# Side-chain changes in a nanobody directed at MobI(A/C)

A methionine, the only sulfur-bearing residue of the site, offers its flexible, nonpolar side chain on a helical surface of the conjugative transfer protein MobI(A/C). It shares that surface with alanines, leucines, tryptophans and several acidic residues. This site is the target of the nanobody variants ranked here. All structures and effects on binding, however plausible, are computed rather than measured.

Target sequence: MLAVEAQQEADMYWASHNLAREDASEDEQGRIGTRVRIVGKVSLSAEWYRNRFVSAAPNEKKLVFSTYIKKGKNLKYSMTNFKNEPQWARELIEQVESRYVMFRKRAAAISKVRRALCEYEKLLNRTHSDEV

Starting binder sequence: ELQLVESGGGLVQAGGSLTVSCAASGRTSDILFMGWSRQAPGKERELVAGIAKNGVILYADTVKGRFTISRDNAKNTLYLQMNSLKPEDTAMYYCAAALYIPDGANKIYWGQGTQVTVSG

Computed backbone of the complex, before any changes:
Amino acid sequence: MLAVEAQQEADMYWASHNLAREDASEDEQGRIGTRVRIVGKVSLSAEWYRNRFVSAAPNEKKLVFSTYIKKGKNLKYSMTNFKNEPQWARELIEQVESRYVMFRKRAAAISKVRRALCEYEKLLNRTHSDEV
Amino acid sequence: ELQLVESGGGLVQAGGSLTVSCAASGRTSDILFMGWSRQAPGKERELVAGIAKNGVILYADTVKGRFTISRDNAKNTLYLQMNSLKPEDTAMYYCAAALYIPDGANKIYWGQGTQVTVSG
Repeated sequence: MLAVEAQQEADMYWASHNLAREDASEDEQGRIGTRVRIVGKVSLSAEWYRNRFVSAAPNEKKLVFSTYIKKGKNLKYSMTNFKNEPQWARELIEQVESRYVMFRKRAAAISKVRRALCEYEKLLNRTHSDEV
Repeated sequence: ELQLVESGGGLVQAGGSLTVSCAASGRTSDILFMGWSRQAPGKERELVAGIAKNGVILYADTVKGRFTISRDNAKNTLYLQMNSLKPEDTAMYYCAAALYIPDGANKIYWGQGTQVTVSG
């Protein structure tokens, strides 16, 4: 459920980004990508990365180099990471990142619940053994 | 197949208002993002406004506060309400839609455009 919702946000980002980028001049090109990865059922990773395009020859296919952007320990990426992006891209990133923050909060809450249930189950098994 | 048909363009005086519409038909359930781009003579095409399936809205700085994008999901119709029009807004306005393709590629469909001319 949470993983599907987060992936839908990433898909929306790419659809929006690709359409806006299609119309952008060279100076207004968006260079930021996003990726959602799910590790286990509750380990959500919603990430941003920077793409660099390097041309080997004038009419040849460009090579792409991607570098992850560090989030740090906060739930939200600092928007200063995106200050050099065109205005349309910064607005898109901010809105999507706000949704990612909510998904990261929900994932953290699910992890707390899972740990609490695991501890309760351990206590229940030991208590049940004592009653016999 | 997705088809996009724009309408509502025309001649309007500076300071006036106009609404352009884009009717979508076909595979409309796969649309993730719809938008309006414009191209003035001798200029590059630019994204003016866009609205995503999840409610994200984008505006170009040049139209913020004057233009409002909206979408009628029941009619699969995209609208652009344009107020306080300036001669600089004169352009061919194109509807565009970006679709989710189950095989992982996004595809962009374009309408044929509707002309908006602002005199004054």

Numbering is sequential along each chain and follows no antibody scheme. Each trial changes the binder and is compared with the reference, the best design up to that point. The first reference is the starting nanobody, which cannot be placed reliably on the target.

## 1. p.Phe33Ala + p.Asp103Pro

These changes, in the binder's CDR1 and CDR3 loops, are predicted to boost binding greatly. The nanobody now adopts a defined pose, with Ala33 against target Ala15 and Pro103 making no lasting contact. Removing the phenyl ring may let CDR1 approach the helix, while proline may stiffen CDR3 and removes a negative charge from a binder facing an acidic site. Their contributions cannot be separated, and both enter the reference.

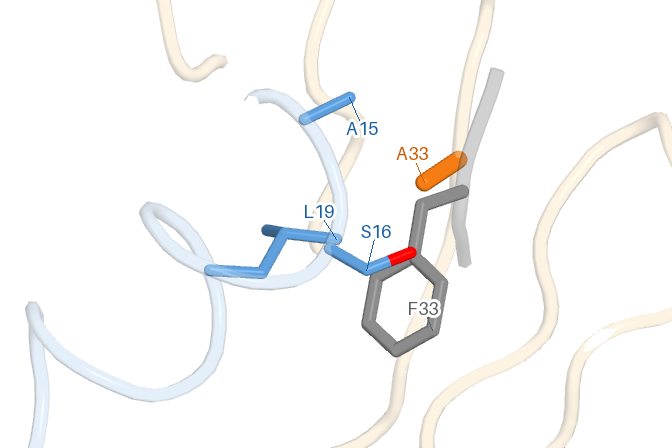
Close-up of p.Phe33Ala, with the old side chain in gray, the new one in orange, and target Ala15, Ser16 and Leu19 in blue. Here and below, any dashes link polar atoms that lie close in one sampled model; the text counts only contacts that most of the models share.

## 2. p.Leu58Lys

With lysine at this CDR2 position, the design scores far below the reference. Binder Leu58 rests against target Glu91 and Leu92, whereas the variant has no dependable pose. Although lysine could in principle pair with the glutamate, the position appears to need nonpolar packing. Leucine stays.

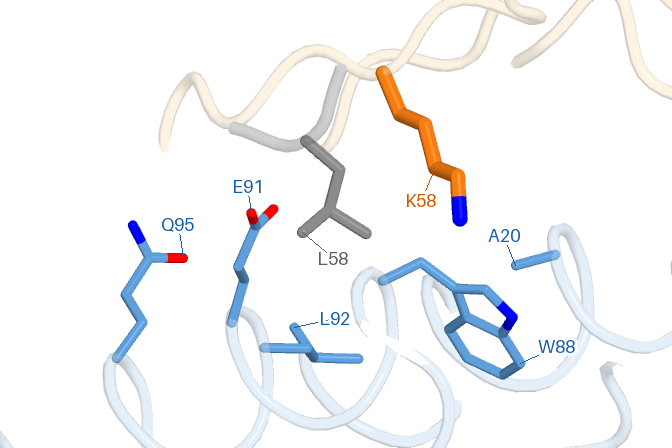
The p.Leu58Lys change beside target Trp88, Glu91, Leu92 and Gln95.

## 3. p.Leu32Arg + p.Ile108Val

This pair leaves predicted binding essentially unchanged and is not adopted. In CDR1, Arg32 keeps the leucine's contact with target Ala15 but trades target Asp11 for Met12. In CDR3, the shorter Val108 still meets target Leu19 and Glu22 but no longer reaches Asn18. Binder Asn54 also stops packing against target Arg99. Either both changes are tolerated or their effects cancel.

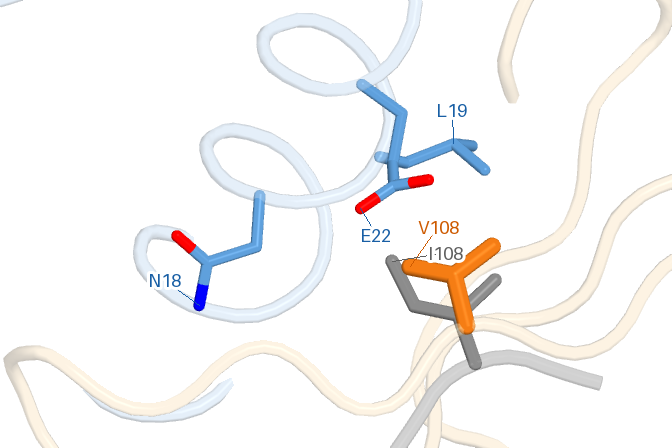
The p.Ile108Val change with target Asn18, Leu19 and Glu22.

## 4. p.Leu32Ile

Exchanging leucine for its isomer is predicted to diminish binding. Both side chains touch target Asp11 and Ala15, so the local contacts do not explain the result. Elsewhere, binder Tyr59 gains a backbone hydrogen bond to target Gln87, and binder Val56 loses target Arg99. Branching nearer the backbone may shift the pose. The reference keeps leucine.

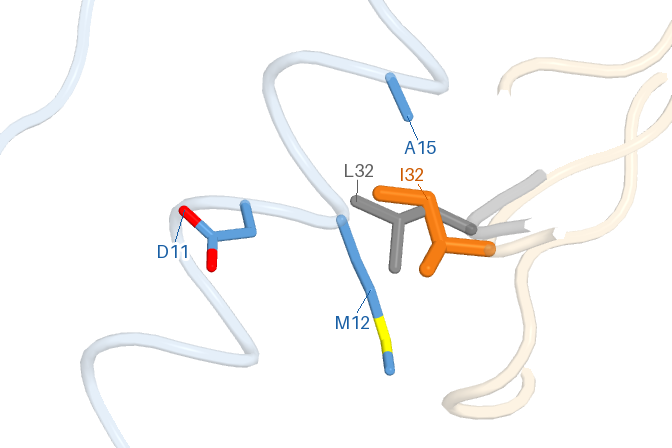
The p.Leu32Ile change next to target Asp11, Met12 and Ala15.

## 5. p.Ile101Met

Methionine at this CDR3 position scores above the reference and is carried forward. Binder Ile101 only grazes target Asp11, Trp14 and Asn18, and Met101 has no persistent target contact. The benefit is therefore probably indirect: an unbranched residue may let the loop settle differently, consistent with a new contact between binder Asn106 and target Ala15.

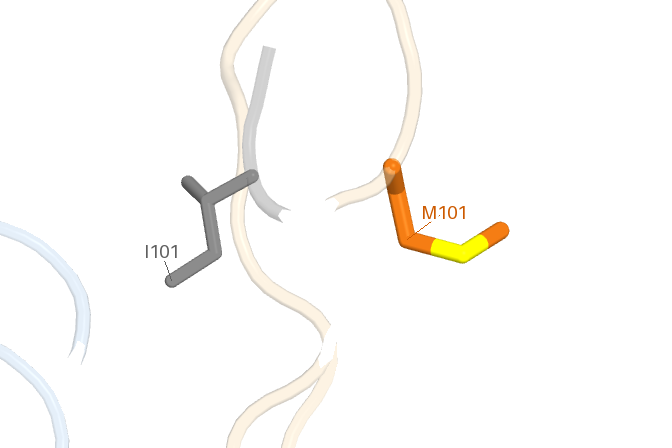
The p.Ile101Met change, with the old binder laid onto the new pose and no target residue near enough to be drawn.

## 6. p.Asn54Trp + p.Leu58Phe

Placing these aromatic residues in CDR2 is predicted to diminish binding sharply. Binder Asn54 hydrogen-bonds to target Glu9, packs against Glu9, Met12 and Arg99, and makes a backbone hydrogen bond to that arginine. Trp54 merely lies against target Gln8 and Met12. Phe58 meets target Ser16 and Ala20 instead of Glu91 and Leu92, while binder Leu47 loses its backbone bond to target Asp23 and touches target Trp88. Such widespread rearrangement suggests that the added bulk displaces the nanobody. Neither change is kept.

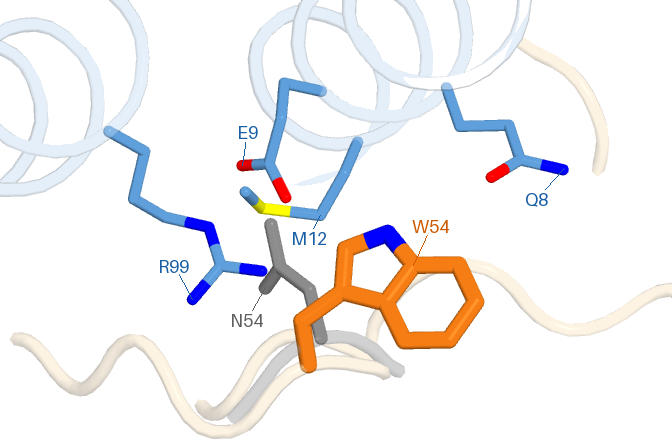
The p.Asn54Trp change among target Gln8, Glu9, Met12 and Arg99.

## 7. p.Lys53Ser + p.Val56Phe

This CDR2 pair scores below the reference and is set aside. Ser53 touches target Met12 as the lysine does. Phe56 retains the valine's contacts with target Gln95 and Arg99 and adds Met12, Leu92 and Val96. However, binder Asn54 no longer packs against target Arg99, binder Leu58 leaves target Glu91, and binder Leu47 loses its backbone bond to target Asp23. The ring may win its contacts at its neighbors' expense, although the serine could also contribute.

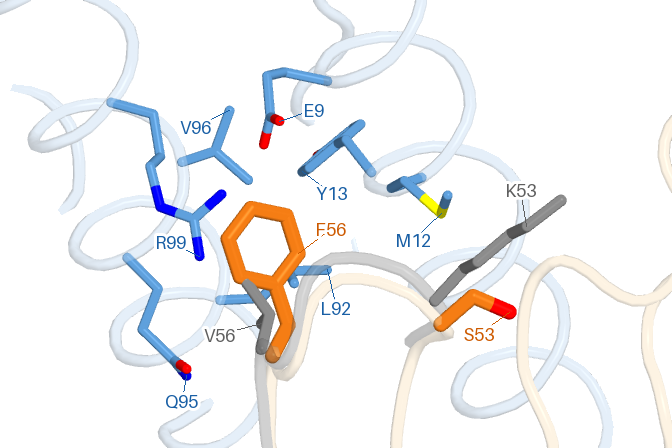
The p.Lys53Ser + p.Val56Phe changes with target Met12, Leu92, Gln95, Val96 and Arg99.

## 8. p.Val56Tyr

Tyrosine alone at position 56 is predicted to diminish binding. It reaches the same target residues as phenylalanine and adds a hydrogen bond to target Glu9. Again binder Leu58 leaves target Glu91, and binder Asn54 loses both its packing and its backbone bond with target Arg99. The repetition suggests that an aromatic ring here crowds the rest of CDR2. Valine remains.

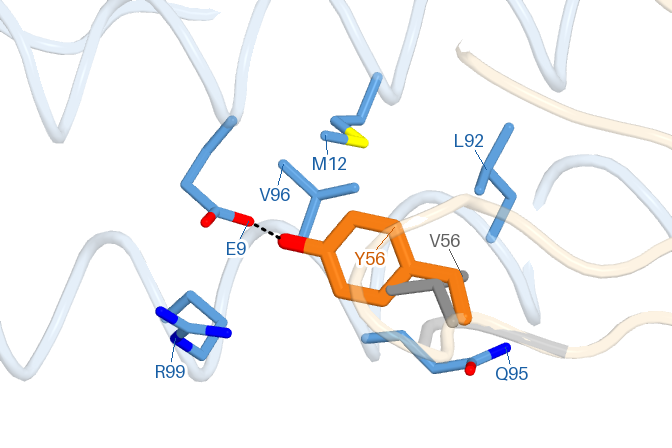
The p.Val56Tyr change with target Glu9, Met12, Leu92, Gln95, Val96 and Arg99.

## 9. p.Asn106Trp

The variant with tryptophan at this CDR3 position scores far below the reference. Binder Asn106 sits against target Ala15 and hydrogen-bonds to target Asn18. Trp106 gives up both interactions and simply leans on Asn18, which binder Ile108 no longer touches. A compact amide seems to provide a polar fit that the large indole cannot, and asparagine is retained.

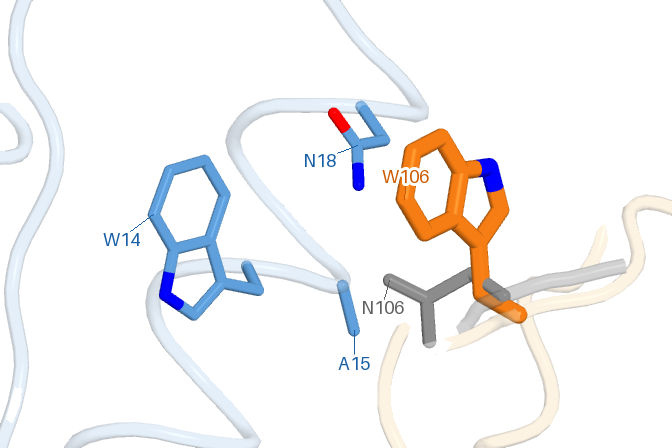
The p.Asn106Trp change facing target Trp14, Ala15 and Asn18.

## 10. p.Leu32Lys + p.Gly35Ala

Together, these CDR1 changes are predicted to diminish binding, and both are dropped. Lys32, like arginine before it, meets target Met12 and Ala15 and leaves Asp11. Ala35 only brushes target Leu19, as glycine does. Binder Tyr100 gains target Asp11, but binder Asn106 loses target Ala15. These modest shifts do not reveal which change is responsible.

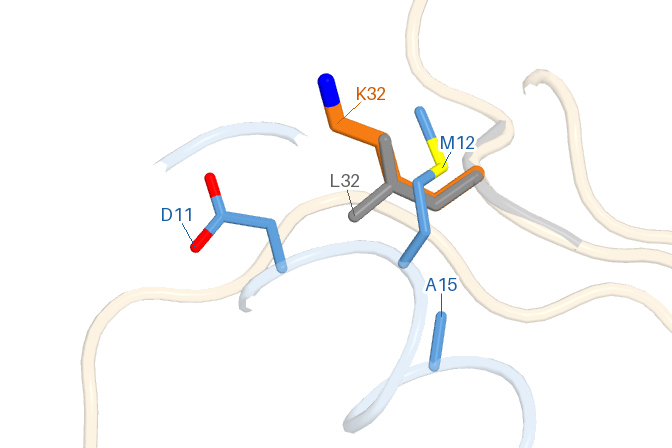
The p.Leu32Lys change beside target Asp11, Met12 and Ala15.

## 11. p.Ala52Pro + p.Ile57Thr

This CDR2 combination scores far below the reference and is discarded. In the reference, binder Ala52 lightly touches target Met12 and Ser16, and binder Ile57 makes a backbone hydrogen bond to target Gln95. The variant cannot be positioned with confidence. Proline restricts backbone geometry and lacks an amide hydrogen, so it could distort the loop, but this trial does not isolate it.

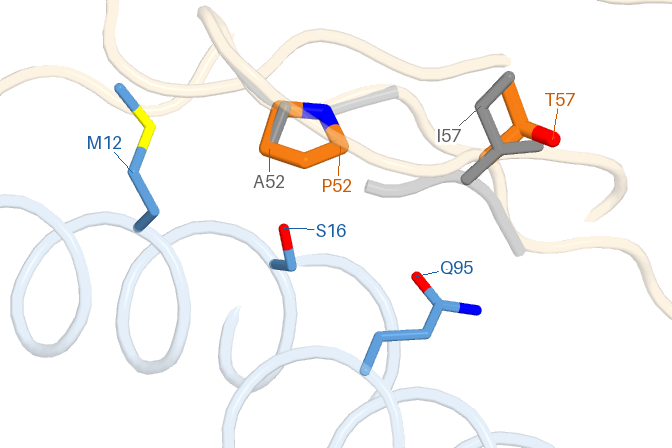
The p.Ala52Pro + p.Ile57Thr changes with target Met12, Ser16 and Gln95.

## 12. p.Ile108Lys

Lysine at position 108 is predicted to diminish binding. Binder Ile108 covers target Asn18, Leu19 and Glu22. Lys108 keeps the latter two, adding a salt bridge to the glutamate and a hydrogen bond to the leucine's backbone. Meanwhile, binder Leu47 loses its backbone bond to target Asp23, binder Asn106 leaves target Ala15, and binder Trp110 moves from target Glu22 to Asp23. The new charge pair apparently fails to repay the disturbed packing, and isoleucine stays.

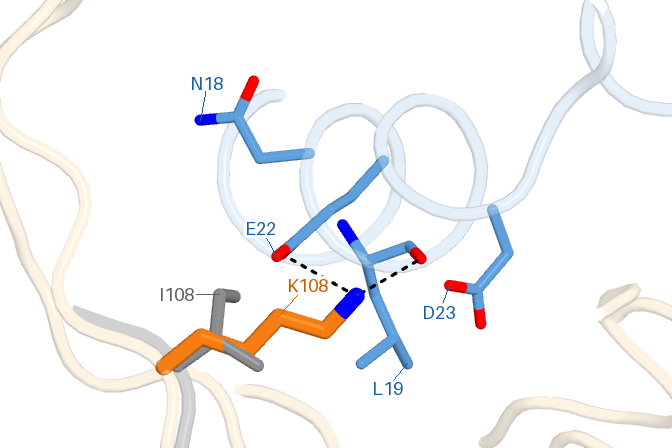
The p.Ile108Lys change against target Asn18, Leu19, Glu22 and Asp23.

## 13. p.Ile57Thr + p.Pro102Gly

These changes, in CDR2 and CDR3, are predicted to boost binding, and both join the reference. Thr57 preserves the backbone bond to target Gln95, and Gly102 only skims target Asp11. Nearby, binder Gly104 gains a backbone hydrogen bond to that aspartate, and binder Asn106 gains a bond to the backbone of target Trp14. Binder Lys53 and Val56 lose target Met12 and Arg99, respectively. Glycine's flexibility may help CDR3 fit the helix, though neither change is tested alone. The tolerance of threonine here makes proline the likelier cause of the result in trial 11.

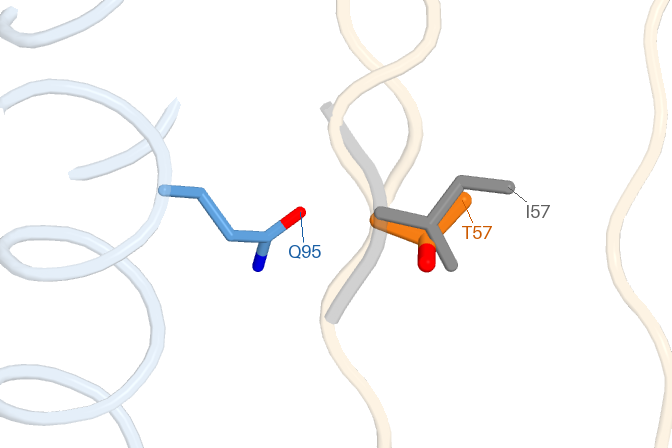
The p.Ile57Thr change next to target Gln95.

## 14. p.Ala98His

With histidine near the start of CDR3, the design scores far below the reference. Both side chains contact target Ala15 and Leu19, but the variant loses the two hydrogen bonds gained in trial 13, and binder Ile108 leaves target Asn18. A new salt bridge between binder Arg45 and target Glu22 does not compensate. The imidazole probably props the loop away from the helix. Alanine is kept.

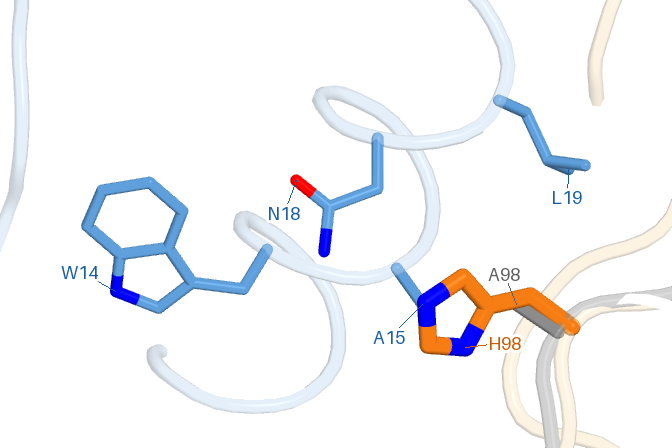
The p.Ala98His change with target Trp14, Ala15, Asn18 and Leu19.

## 15. p.Asn54Leu

Replacing this CDR2 amide with leucine is predicted to diminish binding markedly. Leu54 touches target Glu9 and makes a backbone bond to target Arg99, but it loses the asparagine's hydrogen bond to Glu9 and its packing against target Met12 and Arg99. Binder Ala52 and Val56 pack against the methionine instead. Because leucine is only moderately larger than asparagine, lost polarity is the likely cause. The change is rejected.

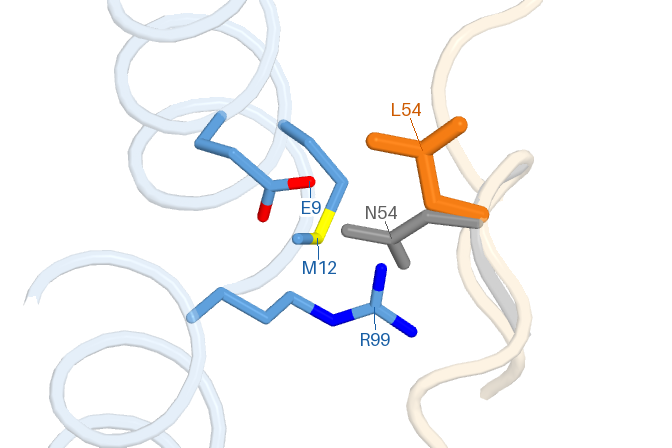
The p.Asn54Leu change among target Glu9, Met12 and Arg99.

## The final design and what the target favors

The best design is that of trial 13, which scores far above the start and has a confidently predicted interface. It carries p.Phe33Ala + p.Ile57Thr + p.Ile101Met + p.Pro102Gly + p.Asp103Pro.

Final binder sequence: ELQLVESGGGLVQAGGSLTVSCAASGRTSDILAMGWSRQAPGKERELVAGIAKNGVTLYADTVKGRFTISRDNAKNTLYLQMNSLKPEDTAMYYCAAALYMGPGANKIYWGQGTQVTVSG

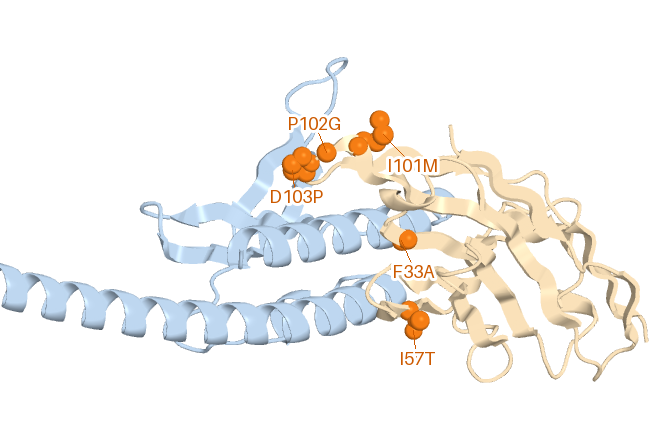
The whole final complex, with the target in pale blue, the binder in pale orange, and side chains that differ from the start as orange spheres.

Over target Ala15 and Leu19, the predictions favor small binder residues: alanine at 98 and probably at 33, flanked by the aliphatic Leu32 and Ile108. They favor compact amides at binder positions 54 and 106, where asparagines hydrogen-bond to target Glu9 and to target Trp14 and Asn18, respectively. CDR3 does best with methionine at 101 and possibly glycine at 102, which seem to act through loop shape.

Along target Leu92 and Gln95, the preference is for the moderate nonpolar side chains of binder Leu58 and Val56, with a backbone bond from position 57. The framework completes the modelled interface, although no trial varies it. Binder Ser37, Arg45 and Leu47 engage target Asp23, while binder Asp61, Lys64 and Trp110 meet target Gln87, Glu91 and Glu22, respectively.

The predictions disfavor aromatic bulk at binder positions 56, 98 and 106, lysine at 58 or 108, isoleucine at 32, loss of the amide at 54 and, probably, proline at 52. On this surface, they favor a side chain that preserves its neighbors' fit over one that adds contacts of its own while disturbing theirs.